Researcher: The target is a sigma-70 family RNA polymerase sigma factor from an Amycolatopsis species.

Target sequence: MTTPAIPHPVLVRLRSSPSAASSGEAELRRVLAAVARHDEQAFTRLYAQVHRPVYGMAKAVLGDHHLAEDTTNDVLAEVWTTAAARYVPERGQVLAWLMTIARRRAIDRVRSVQAARDREQAYAQLCEQVLPEQRRSPEDDIERTQTTGQLRHALAGLPEQQRDPLLLAYLAGHTRSRIAVELGIPRGTVTTRITAALRALRDQLTDR

Starting minibinder: MSKFVKTILSAKSEEEAKERLLKIIREKKAKGESPSNLFLLAVLYKILVLFPQKISDDEFARKTNEIWDEVSSIVFS

Folding the sequences together gives this model.
Amino acid sequence: MTTPAIPHPVLVRLRSSPSAASSGEAELRRVLAAVARHDEQAFTRLYAQVHRPVYGMAKAVLGDHHLAEDTTNDVLAEVWTTAAARYVPERGQVLAWLMTIARRRAIDRVRSVQAARDREQAYAQLCEQVLPEQRRSPEDDIERTQTTGQLRHALAGLPEQQRDPLLLAYLAGHTRSRIAVELGIPRGTVTTRITAALRALRDQLTDR
Amino acid sequence: MSKFVKTILSAKSEEEAKERLLKIIREKKAKGESPSNLFLLAVLYKILVLFPQKISDDEFARKTNEIWDEVSSIVFS
Repeated sequence: MTTPAIPHPVLVRLRSSPSAASSGEAELRRVLAAVARHDEQAFTRLYAQVHRPVYGMAKAVLGDHHLAEDTTNDVLAEVWTTAAARYVPERGQVLAWLMTIARRRAIDRVRSVQAARDREQAYAQLCEQVLPEQRRSPEDDIERTQTTGQLRHALAGLPEQQRDPLLLAYLAGHTRSRIAVELGIPRGTVTTRITAALRALRDQLTDR
Repeated sequence: MSKFVKTILSAKSEEEAKERLLKIIREKKAKGESPSNLFLLAVLYKILVLFPQKISDDEFARKTNEIWDEVSSIVFS
């Protein structure tokens, strides 16, 4: 059986003709109102008319083509799911209102990328402190917190092939898919190695 | 079972478990606990709370990063 039509903007955009933005503001408002009622044909028409300026705003803020395209899809998905129903003419012309949404999401994306970079920089420092090679303080050997000492010892005892994906997932917050790319291994292998690491940790941190 | 593990697992909700984690992080920071040990407690929390959940890859990353940001705010304040 065929997959039912998906109302999401990614699949709809391929059917749009690049007709000129000959639509007036009254037409854009009519189209947006129909989108608020989940009219898929209206969404296709809206997408064709606004995707380029939405992308342009996102690209101006983000600089990166892929981030800008992802942000554009997010903007149009937000319009489809919630924002169209909340539009009122007092918010200004439809396109100007859309640019406000696009700018907000692009700025949020910049902040998210920077936070991820900050976490990646801290990850290497913490991994040095977790790994067994540089224990120098007698007070580190006498573990004041049994829980952290037990976890640190258990982590040090893991094979590197299990420890690295575990720490990337649980310390650095990377997805399994990203870890697979970073380590050059299949995603299923990432999952298997993390599960093995967690099982070994359980064995060391509990009696069973 | 460690006191930390019992404290986290006895919470009535994920929200309460996170509040308990953050309280413990603040208390241990005030006593001079090292940043690496504080982040290791956060790792253990994520193992105890997030691993049993069947959540999407994106939601797992989102929750992990949220906890990182909140713990970092305490640790580096």

Modeller: Every structure and binding outcome we discuss is a computed prediction rather than a measurement.

Researcher: What does F60Y do in the binder's fourth helix?

Modeller: It is predicted to bind worse than the starting design, our template. Phe60 rests against the target's Ala169 and Tyr170, whereas tyrosine keeps only Tyr170. Nearby, binder Asp57 loses its contact with Thr175 and its hydrogen bond to the Arg176 backbone. The added hydroxyl may unsettle this region.

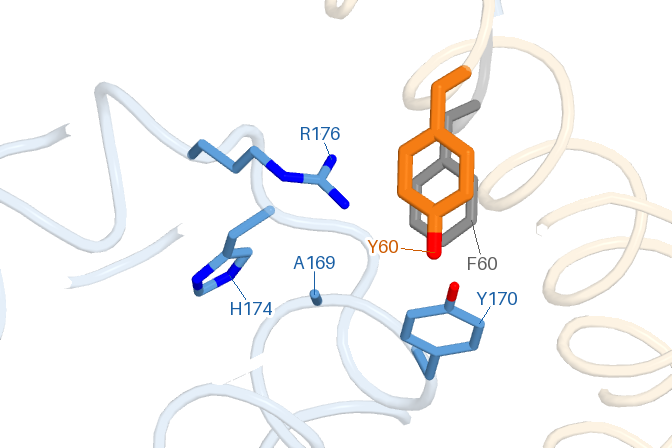
F60Y beside target Ala169, Tyr170 and Arg176, with the old side chain gray, the new one orange and target residues blue. These views use one predicted model apiece and draw its polar contacts as dashes; the discussion ignores those that don't recur across predictions.

Researcher: And the loop substitution E33Q?

Modeller: It is predicted to be neutral, so the template stays. Glu33 has no consistent partner, while glutamine lies against target Glu143 and hydrogen-bonds to its backbone. A new bond at an exposed loop may merely replace one with water.

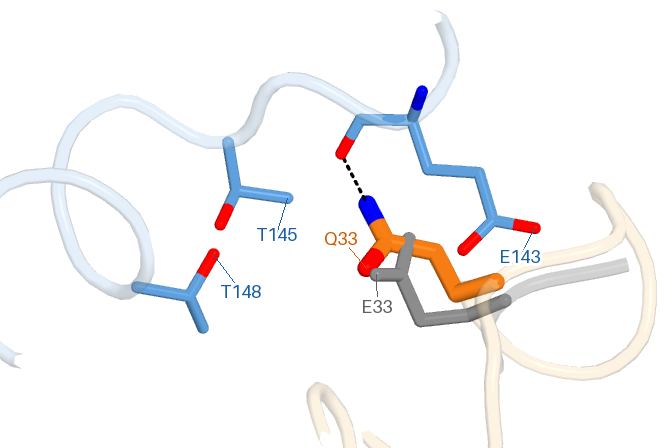
E33Q with target Glu143, Thr145 and Thr148.

Researcher: What about E33R together with L40K?

Modeller: Predicted affinity falls steeply, and the binder has no reliable placement. Leu40, in the third helix, normally nestles against target Val130, Leu151 and Arg152. Lysine would bring a positive charge to a largely greasy patch beside an arginine. That is a plausible cause, though the substitutions are not separated.

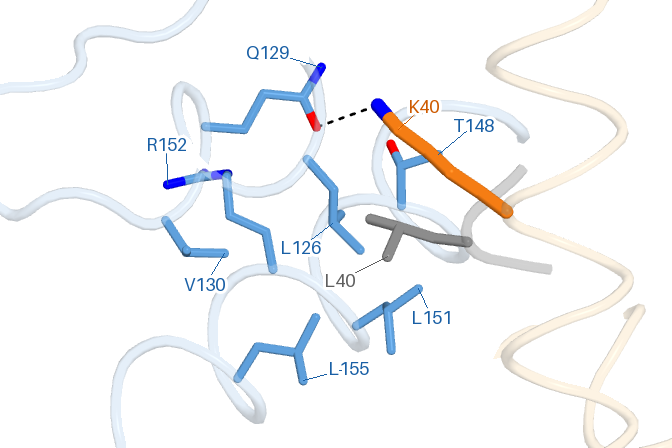
L40K among target Val130, Leu151 and Arg152.

Researcher: How do V43L and I47V fare in that same helix?

Modeller: The pair scores below the template in the prediction. Binder residue 43 keeps target Tyr170 but trades Leu171 for Leu151, while residue 47 still meets Tyr170 and Leu198. Binder Asp57 loses its hydrogen bonds to the backbone of Arg176 and Ser177. Redistributing bulk may shift the binder, but neither substitution can be singled out.

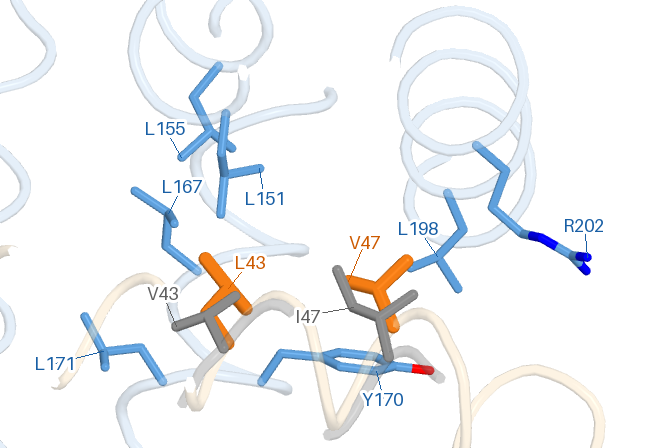
V43L and I47V with target Leu151, Tyr170, Leu171 and Leu198.

Researcher: What happens with K46E and F60I?

Modeller: This variant comes out far behind in the prediction, without a dependable binding pose. In the template, Lys46 lies along target Tyr170 and hydrogen-bonds to its backbone, and Phe60 also touches Tyr170. Glutamate cannot donate that bond and isoleucine lacks the flat ring, so either could contribute.

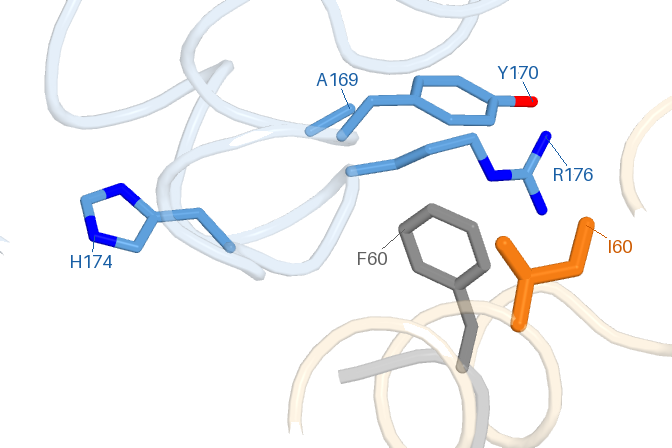
F60I near target Ala169 and Tyr170.

Researcher: And F4Y, in the first helix?

Modeller: It is predicted to be deleterious. Both rings lean on target Thr147, but contacts elsewhere disappear: binder Ser36 with Gln129, Phe39 with Leu126, and Val43 with Leu171. The local contact does not explain those losses.

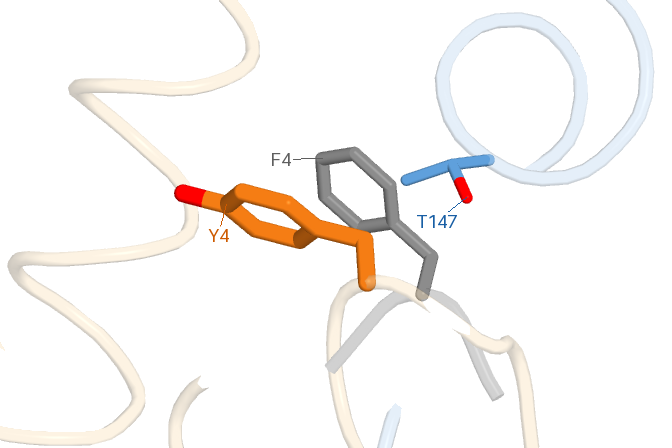
F4Y against target Thr147.

Researcher: Suppose K46E is paired with W68F?

Modeller: That variant is predicted to bind much worse, and its position on the target is uncertain. Trp68, in the fourth helix, spans target Arg119, Ala122, Leu126 and Leu171, a surface phenylalanine would probably cover less fully. Both K46E variants fare poorly, which casts suspicion on the glutamate without isolating it.

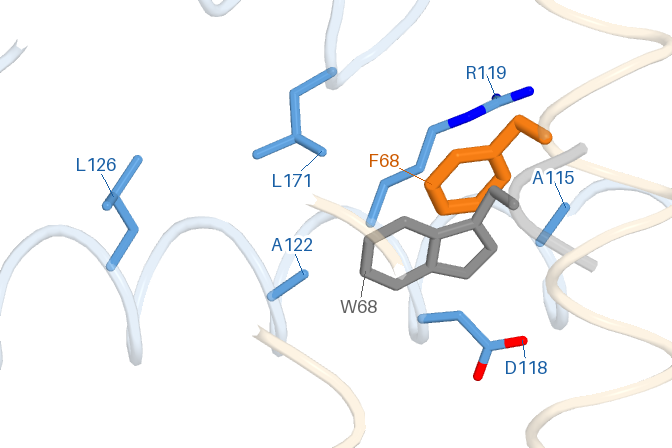
W68F with target Arg119, Ala122, Leu126 and Leu171.

Researcher: What does T64V do, also in the fourth helix?

Modeller: Predicted affinity rises, and this variant becomes the template. Thr64 only grazes target Ala169, Tyr170 and Gly173, while valine settles against Tyr170 and Gly173. It swaps a hydroxyl for a methyl at nearly the same size, which probably suits this nonpolar spot.

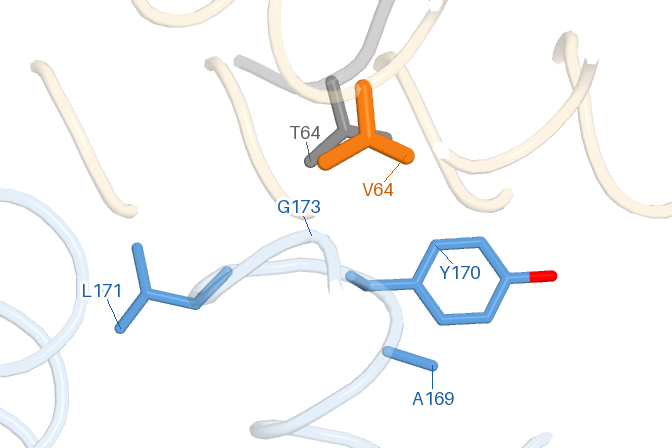
T64V beside target Ala169, Tyr170 and Gly173.

Researcher: And K46V on that template?

Modeller: It is predicted to be strongly deleterious, leaving no trustworthy pose. Valine has neither the reach of lysine along target Tyr170 nor an amino group to bond with its backbone. Here position 46 changes alone, suggesting that losing Lys46 could also suffice to explain both K46E results.

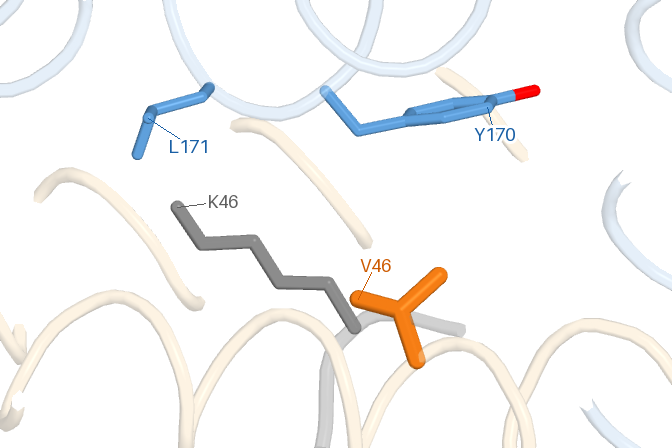
K46V near target Tyr170 and Leu171.

Researcher: What about Q53D, in the loop before the fourth helix?

Modeller: It comes out ahead in the prediction and is carried forward. Gln53 has no stable target contact, and aspartate just brushes target Arg176. Attraction between opposite charges may help, although so faint a contact is not a firm explanation.

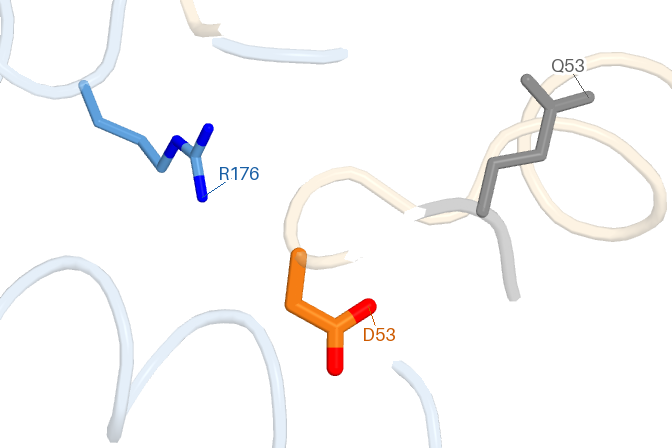
Q53D near target Arg176, with the old binder laid onto the new pose.

Researcher: How do L40M and S56D fare together?

Modeller: They are predicted to bind better, and both join the template. Met40 meets the same target residues that Leu40 does in the preceding template: Leu126, Thr148, Leu151 and Arg152. Binder residue 56 only skims Arg176, before and after, and Asn65 loses its hydrogen bond to Arg119. Flexible methionine may fit more snugly, or the added charge may help; the contacts cannot decide.

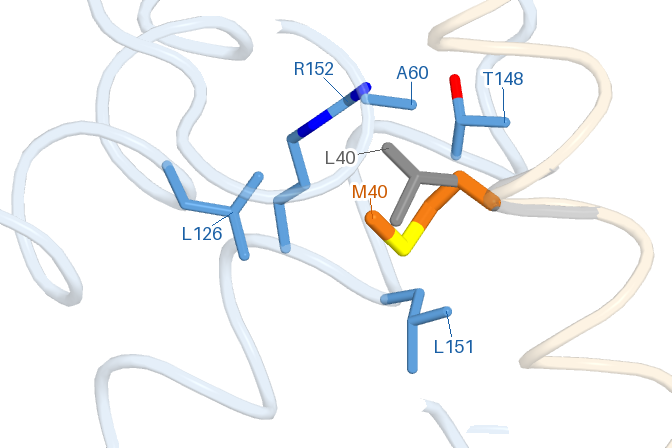
L40M among target Leu126, Thr148, Leu151 and Arg152, with the old binder laid onto the new pose.

Researcher: And D57N, at the start of the fourth helix?

Modeller: Predicted affinity falls. Asp57 forms salt bridges with target Arg176 and Arg187. Asparagine still touches Thr175 and Arg176 and keeps some hydrogen bonds, but loses both salt bridges and the bond to the Ser177 backbone. The shapes are so similar that charge is probably what matters.

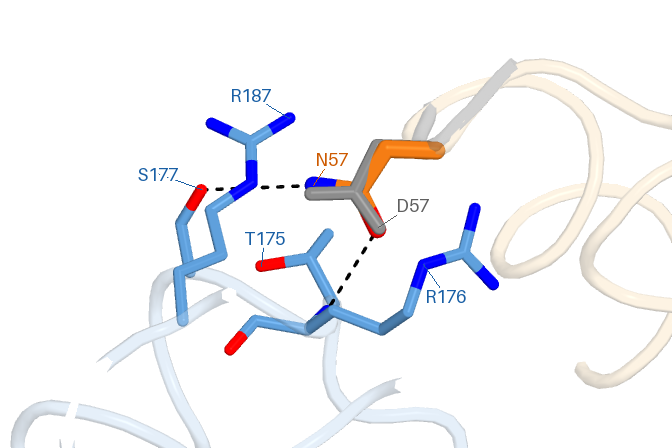
D57N with target Thr175, Arg176, Ser177 and Arg187, with the old binder laid onto the new pose.

Researcher: What does M1Y do at the binder's amino terminus?

Modeller: It scores below the template in the prediction. Met1 touches target Thr206; tyrosine adds a hydrogen bond to that residue's backbone and reaches Asp207 and Arg208. Meanwhile binder Pro52 comes away from Arg176. Extra contacts between chain ends, which are often mobile, may be worth little.

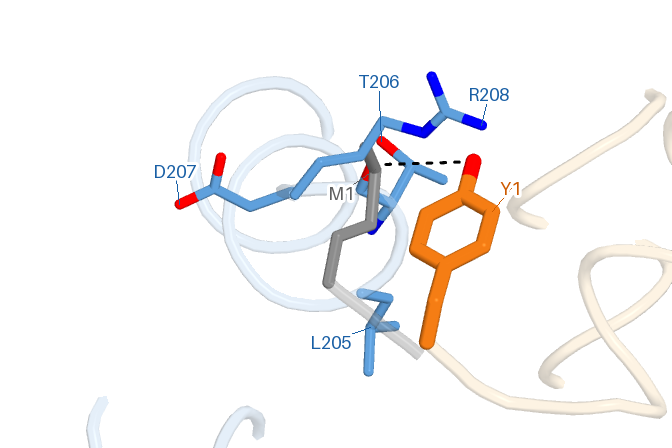
M1Y beside target Thr206, Asp207 and Arg208.

Researcher: And D56A, back in the loop?

Modeller: Predicted affinity is about unchanged, so Asp56 stays. Either side chain makes only glancing contact with target Arg176, though binder Ile47 loses touch with Leu201. The charge at 56 seems dispensable, which points indirectly to Met40 as the source of that pair's gain.

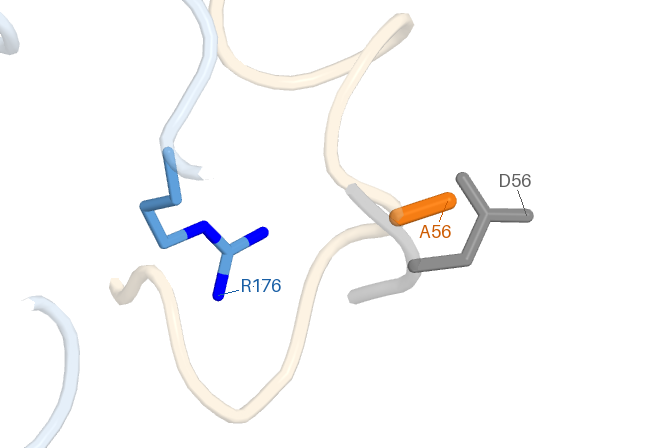
D56A near target Arg176.

Researcher: What about V43E, in the third helix?

Modeller: It lands far below the template in the prediction. Val43 sits against target Leu151, whereas glutamate meets Leu171, probably burying a charge among nonpolar groups. Binder Lys46 ends up near the like-charged Arg103, and Asn37 loses its hydrogen bond to Arg152.

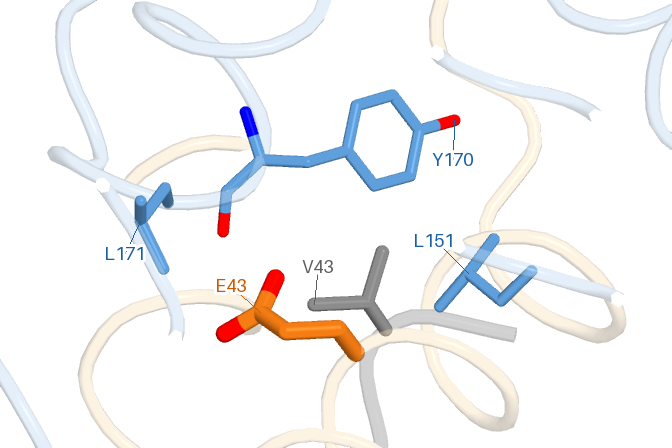
V43E with target Leu151, Tyr170 and Leu171.

Researcher: Which design is best overall?

Modeller: The template carrying L40M, Q53D, S56D and T64V. It is predicted to bind far better than the starting design, with a confidently modelled interface.

Its sequence: MSKFVKTILSAKSEEEAKERLLKIIREKKAKGESPSNLFMLAVLYKILVLFPDKIDDDEFARKVNEIWDEVSSIVFS

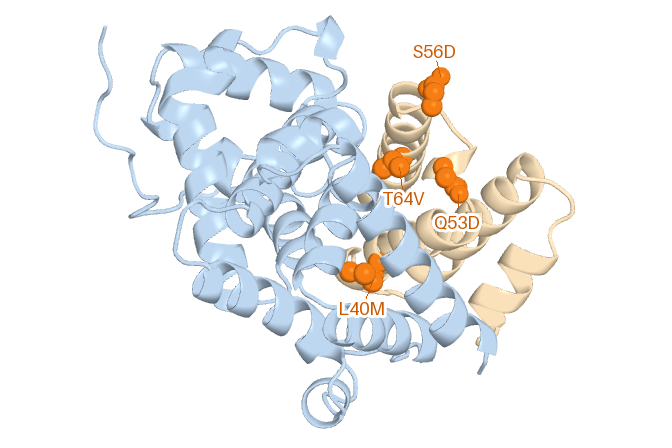
The whole final complex, with the target pale blue, the binder pale orange and side chains that differ from the start as orange spheres.

Researcher: So what does this target want from a binder?

Modeller: The predictions favor nonpolar side chains through the middle: binder Met40 and Val43 against target Leu151, and Ile47, Phe60 and Val64 around target Tyr170. They also favor Lys46 bonding to the Tyr170 backbone, Asp57 pairing with the target's Arg176 and Arg187, and aspartate nearby at binder position 53. Binder position 56 is tolerant, and 33 accepts glutamine.

They disfavor replacing Lys46, neutralizing Asp57, putting charge at binder position 43 or probably 40, and introducing tyrosine at 1, 4 or 60. Modelled gains come from modest changes in fit and charge, while extra contacts at the edges bring none.